# Substitutions in a minibinder against the minor tail protein

The target is the minor tail protein.

Target sequence: MARCGCNDKQQCLSTNPGNLASYDETGCLYVAEFTPLFNSVRLLDTLDVVALTSGVWTDTPMTITIPAAGTFELIADWFATLHANVSADGGSAGSRIHCRLRNETASNTVAGTQVNVLTVYSNKAGRYQNAGGSSVHAYLTTTGPTVIRSQILRVDVTSGAAVGTAIATSSLQNEGTSLRYNRLA

Starting binder sequence: PEDLFDILSEALSKLPGVNLQLIEDIDGNLSIFNAKSDSDIERYKQHLRDEYGFTDEEIEEIFK

Computed backbone of the complex, before any changes:
Amino acid sequence: MARCGCNDKQQCLSTNPGNLASYDETGCLYVAEFTPLFNSVRLLDTLDVVALTSGVWTDTPMTITIPAAGTFELIADWFATLHANVSADGGSAGSRIHCRLRNETASNTVAGTQVNVLTVYSNKAGRYQNAGGSSVHAYLTTTGPTVIRSQILRVDVTSGAAVGTAIATSSLQNEGTSLRYNRLA
Amino acid sequence: PEDLFDILSEALSKLPGVNLQLIEDIDGNLSIFNAKSDSDIERYKQHLRDEYGFTDEEIEEIFK
């Protein structure tokens, strides 16, 4: 049971919770390895956004639970399509999709996570499909298990004597839509 | 097999990370618009070749 060459001057270790340092059975200082904590989820099925109520934030089924207290990086990617059919020139019609991350445990929106994912707009007759995505990168300090959920908002706009339809077949795509966390501290 | 806009729309919906707009005008002319990146257009055209079997000639004819 030799000590690791240390003098007998035993340094006090902090007793604060979360201290990774300890003395092993031989009296040598041991620092536990910091273990990363991470997970990711994807949107499992493409979400039809035509059925959503315009102007109302709606939960998506994409959710993840951060299992512990800590400081976490959150990354979300959203990929969407929006269709607009405009039957005649004249007024204008359009739609846009916003997404955000909700902290369901704290009942608030994770700061910096609301973005415009995609917009379609036209005042000319034709069929339009926009496809596109957006990503958010945010940080969250948790005090325990924390449920994060992706939400979506569709907003339709018209102006003048619009003669078209804002959206017809539009979705948040399970391809390219995901949410993950990584522990930083 | 028949509505080309619908086929092209389906193809685009499967290519995450690409930002572009597919337009069919009233005369049936198809075009691609993307103010942000020419590489998105080339990725889309390559996707059409690889996954939908379009030839270079078909793509050129469809989009000019």

All structures and changes in binding described here are computed predictions, and none has been confirmed by measurement.

## The binder's first strand and first helix

The first mutant combines S9G and E24A. Binder Ser9, in the first helix, makes a hydrogen bond involving backbone with target Gln129. Binder Glu24, in the first strand, pairs with the backbone of target Arg127, packs against it and forms a salt bridge with it. Applied to this binder, the pair is predicted to be strongly detrimental to binding, and no reliable pose emerges. Alanine cannot form the salt bridge and glycine tends to loosen helices, so either could be responsible.

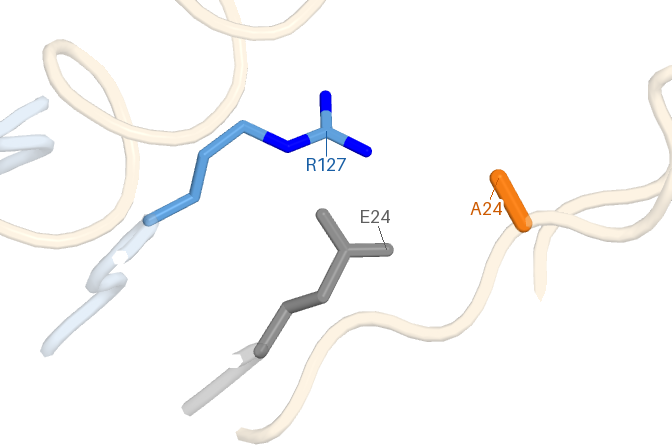
E24A near target Arg127, with the mutant laid onto the earlier design's pose; the old side chain is gray, the new one orange and target residues blue. In every panel, a dashed line is a polar contact in that particular model; the text counts only contacts that most of the models share.

The next mutant carries I23S and S39G. Binder Ile23, in the first strand, packs against target Tyr128, while Ser39, in the second helix, has no lasting target contact. In their presence, predicted binding appears diminished. Ser23 still touches Tyr128, but binder Gln21 loses its hydrogen bond to target Asn130, and Glu24 stops packing against target Arg127. Serine may support the strand less well than a branched hydrophobic residue, although the glycine could also contribute.

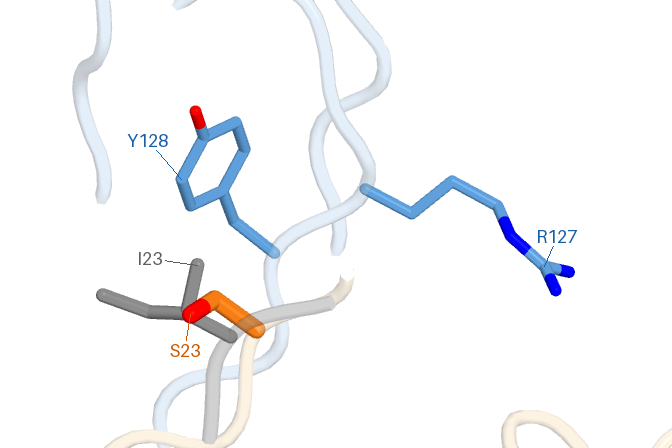
I23S with target Arg127 and Tyr128.

F5Q and L22Y replace binder Phe5, which packs from the first helix against target Arg127 and Tyr128, and Leu22, whose backbone pairs with target Gln129. Following these substitutions, the complex is predicted to be much less stable, with no well-defined arrangement. Glutamine gives up an aromatic packing surface, and tyrosine may be too bulky for its place on the strand.

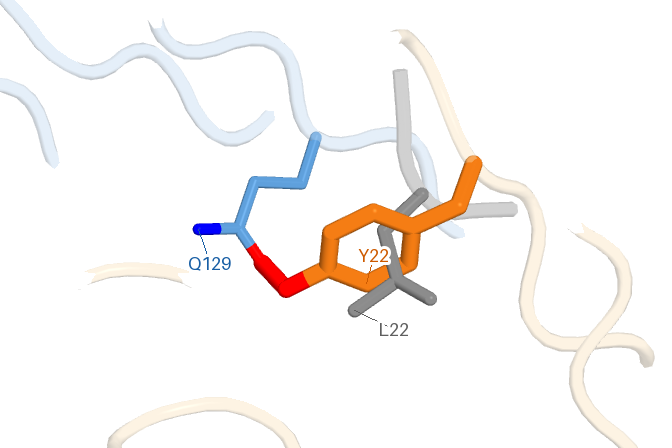
L22Y with target Gln129.

## The first helix, the following loop and the strand pairing

S9D and P16E alter binder Ser9, the partner of target Gln129, and Pro16, a loop residue lying against target Phe79, Glu175 and Gly176. Together they are predicted to be highly unfavorable for binding. Asp9 hydrogen-bonds to target His83 and Gln129, and binder Leu12 and Ser13 also gain contact with Gln129, but Phe5 loses target Tyr128. Glu16 sits close to the like charge of target Glu175. That repulsion and the lost packing plausibly outweigh the added hydrogen bonds.

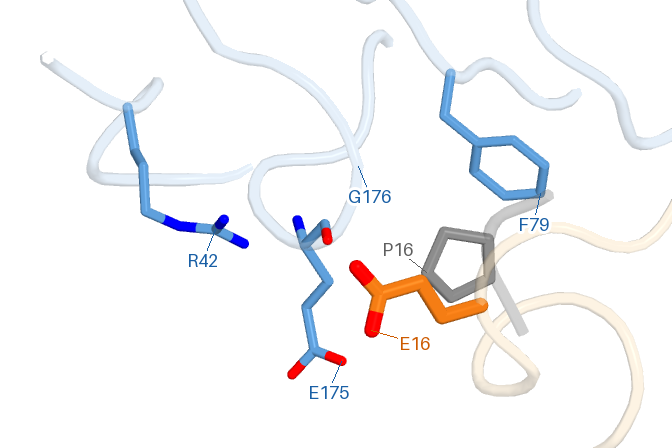
P16E with target Arg42, Phe79, Glu175 and Gly176.

D3E lengthens binder Asp3, which forms a salt bridge with target Arg127 from the N-terminal loop, and L22F enlarges the strand residue paired with target Gln129. With both present, modelled binding appears sharply diminished, and the binder cannot be placed with confidence. D3E keeps its charge, so suspicion falls more on position 22, where an aromatic ring again accompanies a large loss. Neither substitution is tested alone.

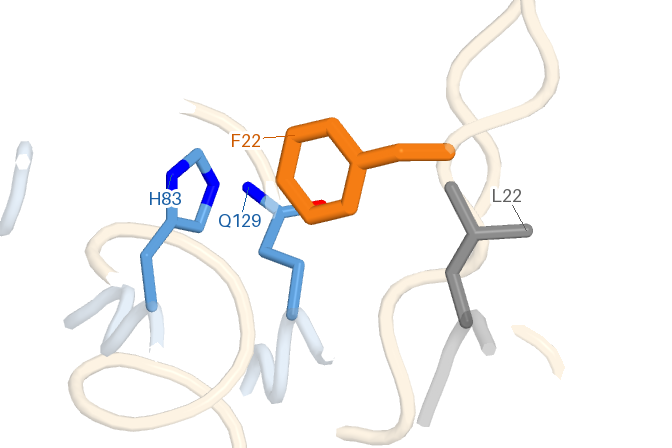
L22F near target His83 and Gln129, with the mutant laid onto the earlier design's pose.

F5L and S9F both fall in the binder's first helix, where Phe5 contacts target Arg127 and Tyr128 and Ser9 contacts target Gln129. The resulting complex is computed to be far less stable and has no dependable pose. Leucine offers less flat surface than phenylalanine, while a ring at position 9 may crowd the target strand.

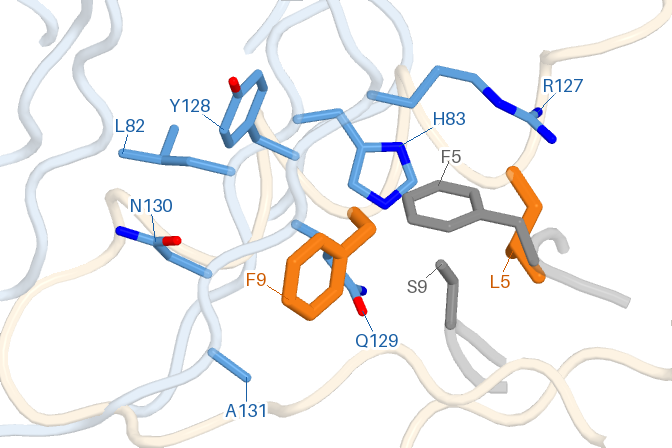
F5L and S9F, laid onto the earlier design's pose, near target His83 and the stretch from Arg127 to Ala131.

S9E is paired with V18L. Binder Ser9 bonds to target Gln129, and Val18, in the loop before the first strand, only grazes target Phe79, Ala131 and Gly132. This combination is predicted to be very detrimental to binding, leaving the pose uncertain. A long, charged side chain may fit poorly where serine sits, though the altered branching at position 18 could matter too.

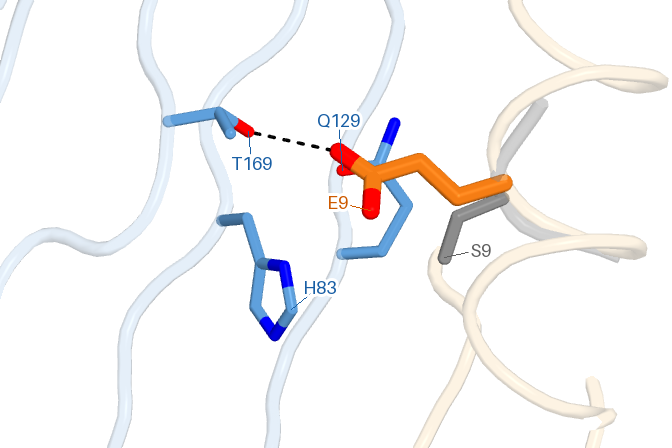
S9E with target His83, Gln129 and Thr169.

L15I and E24D are both conservative substitutions. Binder Leu15 is a loop residue in marginal contact with target Phe79, and Glu24 holds target Arg127 through both backbone and side chain. In their presence, predicted binding appears greatly reduced, and no convincing complex forms. Aspartate keeps the charge but is shorter and less suited to strands, so it may not reproduce the fit against Arg127.

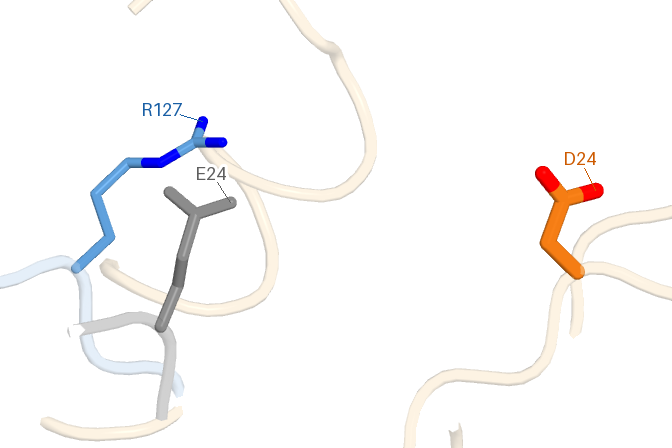
E24D near target Arg127, with the mutant laid onto the earlier design's pose.

## Around the end of the first strand

I23V and I26A shorten two binder isoleucines: Ile23 rests on target Tyr128, and Ile26, in the loop after the strand, rests on target Ala125. Following these substitutions, the complex is predicted to be more stable, and this mutant becomes the best design so far, with both carried forward. Val23 keeps the packing on Tyr128, while Ala26 only brushes target Ala125 and Gly126. Valine retains the branching that suits a strand, and less bulk may let the strands settle together, but the contacts do not clearly explain the gain.

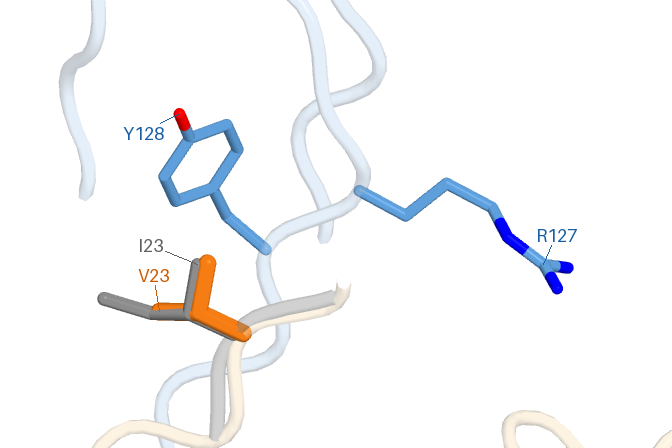
I23V with target Arg127 and Tyr128.

On this background, P16L and V23Y replace the binder proline beside target Phe79, Glu175 and Gly176 and the valine on target Tyr128. Applied together, they are predicted to be strongly detrimental relative to the best design so far, and no reliable pose is found. Removing proline may relax the loop, and tyrosine may overfill a site that accommodates valine or isoleucine.

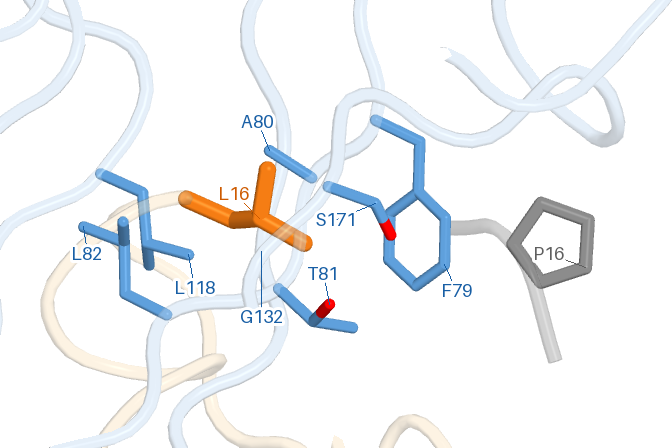
P16L, laid onto the earlier design's pose, with nearby target residues including Phe79, Thr81 and Leu118.

S9K and D25I change binder Ser9, which in the best design so far packs against target Gln129, and Asp25, a strand residue at the fringe of target Ala125 and Gly126. Binding appears much weaker in the prediction, with the binder's placement unresolved. Lysine may be too long for position 9, and its positive charge could be unwelcome near target Arg127. The share due to D25I is unknown.

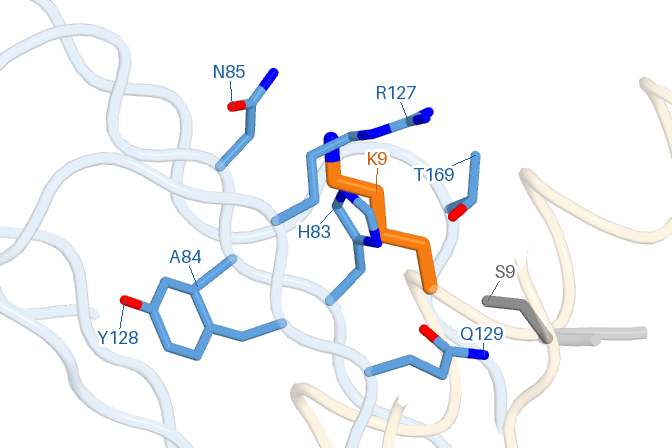
S9K, laid onto the earlier design's pose, with nearby target residues including His83, Arg127 and Gln129.

## The loop beside target Phe79

V18I and L30F enlarge binder Val18, which now packs against target Phe79, and Leu30, a second-strand residue with no persistent target contact. With these substitutions, the modelled complex is more stable, and both are carried forward in the new best design so far. Ile18 still packs against Phe79, and Phe30 makes no steady contact with the target. Binder Asp6 loses its salt bridge to target Arg127, and Pro16 loses target Phe79 and Gly176. Isoleucine may cover the Phe79 ring better, or Phe30 may firm up the binder's fold; the two effects cannot be separated.

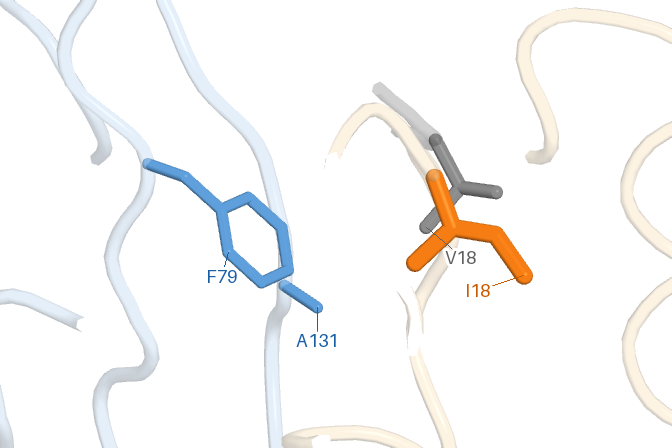
V18I with target Phe79 and Ala131.

L15T and N19W affect the same binder loop. Leu15 lightly touches target Phe79, and Asn19 now only skirts target Ala131, Gly132 and Gly133. The pair is predicted to be detrimental to binding. Trp19 packs against Gly132 and Thr15 remains marginal to Phe79, while binder Phe5 loses its packing on target Gln129. The added ring seems to bring too little to offset a disturbed loop, which a polar residue at position 15 may also weaken.

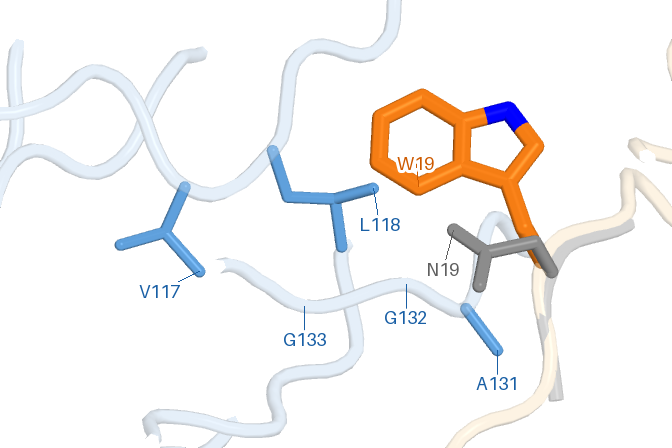
N19W with target Val117, Leu118 and Ala131 to Gly133.

K14Q changes a binder helix residue with no regular target contact, and L20A shortens a strand residue whose backbone pairs with target Ala131. In their presence, predicted binding appears essentially unaffected, and the best design so far is retained. Ala20 keeps the backbone bond, and Gln14 makes no lasting contact. Position 20 therefore seems to contribute mainly through its main chain.

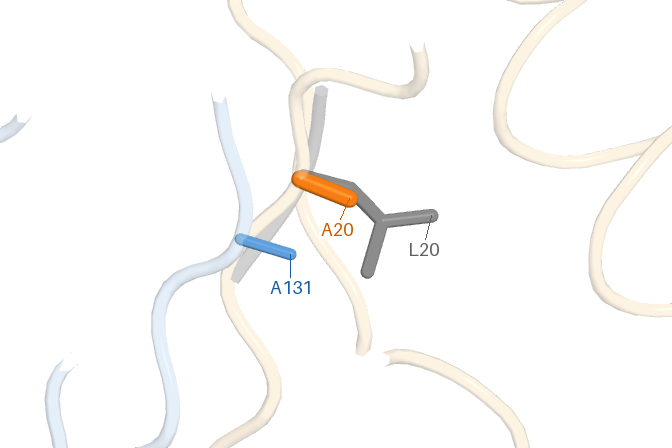
L20A with target Ala131.

## Contacts with target Gln129 and Arg127

S9N and S13L lie a turn apart in the binder's first helix. Ser9 packs against target Gln129, and Ser13 makes only glancing contact with target Phe79, Thr81 and Gln173. Following these substitutions, the complex is predicted to be much less stable. Asn9 hydrogen-bonds to Gln129 and Leu13 packs against target Thr81 and Thr169, but binder Phe5 loses target Tyr128 and Gln129. As with the mutant containing S9D, larger side chains may gain local contacts while shifting the helix away from its aromatic anchor point.

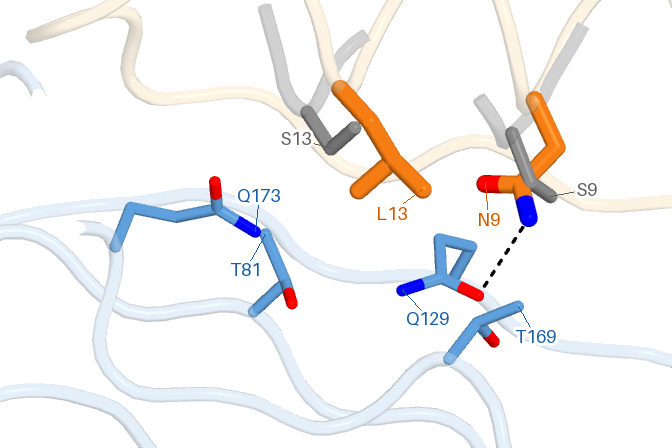
S13L and S9N with target Thr81, Gln129, Thr169 and Gln173.

L20I and E24I place isoleucines in the binder strand, where Leu20 pairs with target Ala131 and Glu24 both pairs and forms a salt bridge with target Arg127. They are predicted to be severely detrimental to binding. Both backbone pairings survive and Ile24 still packs against Arg127, but its salt bridge is gone. Binder Asp6 regains a salt bridge to Arg127 and Pro16 regains target Gly176, evidently without compensating. Because position 20 tolerates alanine, the missing glutamate is the likelier cause, though isoleucine could fit poorly at 20.

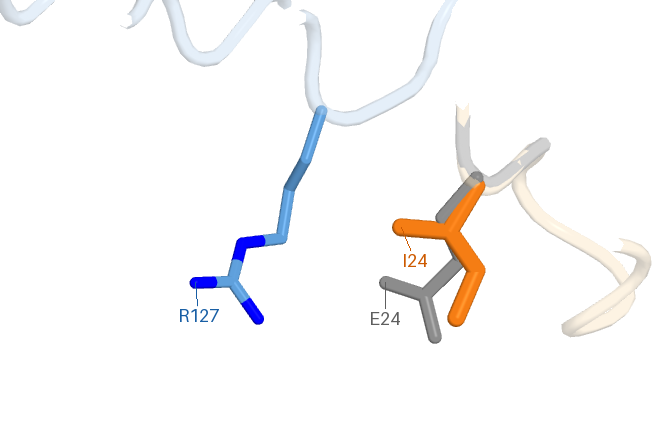
E24I with target Arg127.

P16A and E24D replace binder Pro16, now packed against target Glu175, and Glu24, the partner of target Arg127. With both present, computed binding appears greatly diminished, and no trustworthy pose remains. Alanine may leave the loop too flexible, and the second large loss involving Asp24 suggests that negative charge alone is insufficient there.

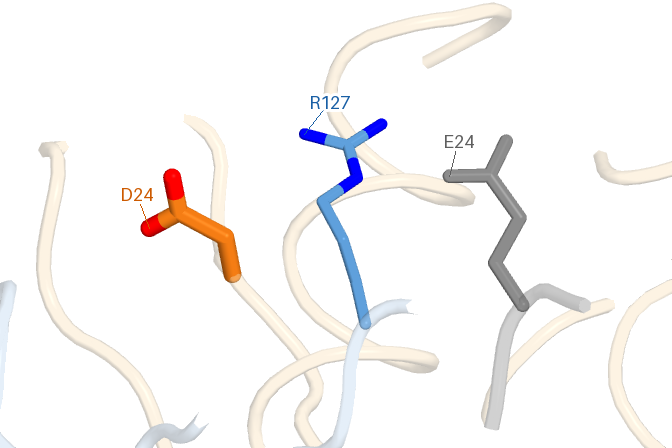
E24D near target Arg127, with the mutant laid onto the earlier design's pose.

## The best design and what the target favors

The best design overall carries V18I, I23V, I26A and L30F. It is predicted to bind better than the starting design, and its interface is modelled with confidence.

Best binder sequence: PEDLFDILSEALSKLPGINLQLVEDADGNFSIFNAKSDSDIERYKQHLRDEYGFTDEEIEEIFK

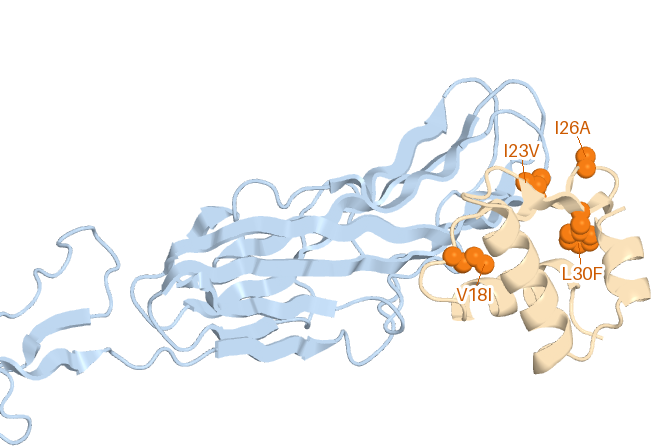
The whole final complex, with the target pale blue, the binder pale orange and side chains that differ from the start as orange spheres.

The predictions favor a binder that pairs a strand with the target's, joining the backbones of binder Leu20, Leu22 and Glu24 to target Ala131, Gln129 and Arg127. Along this strand they favor glutamate at 24 for its salt bridge, valine or isoleucine at 23 against target Tyr128, and leucine over an aromatic residue at 22. Binder Gln21 hydrogen-bonds to target Asn130, while position 20 tolerates alanine.

Beside the strand, the favored helix keeps Phe5 against target His83 and Arg127 to Gln129, a small serine at 9 against Gln129, and Leu12 on target Ala131. Binder Asp3 adds a salt bridge to Arg127. In the loop, the predictions favor Pro16 beside target Glu175 and a branched hydrophobic residue such as Ile18 on target Phe79.

Because substitutions come in pairs, these preferences are inferences from recurring patterns. The predictions argue against replacing Phe5, Ser9, Pro16 or Glu24, putting rings at 22 or 23, or bringing a negative charge next to target Glu175. They also give little reward to new hydrogen bonds or packing when Phe5 loses its hold on the target strand.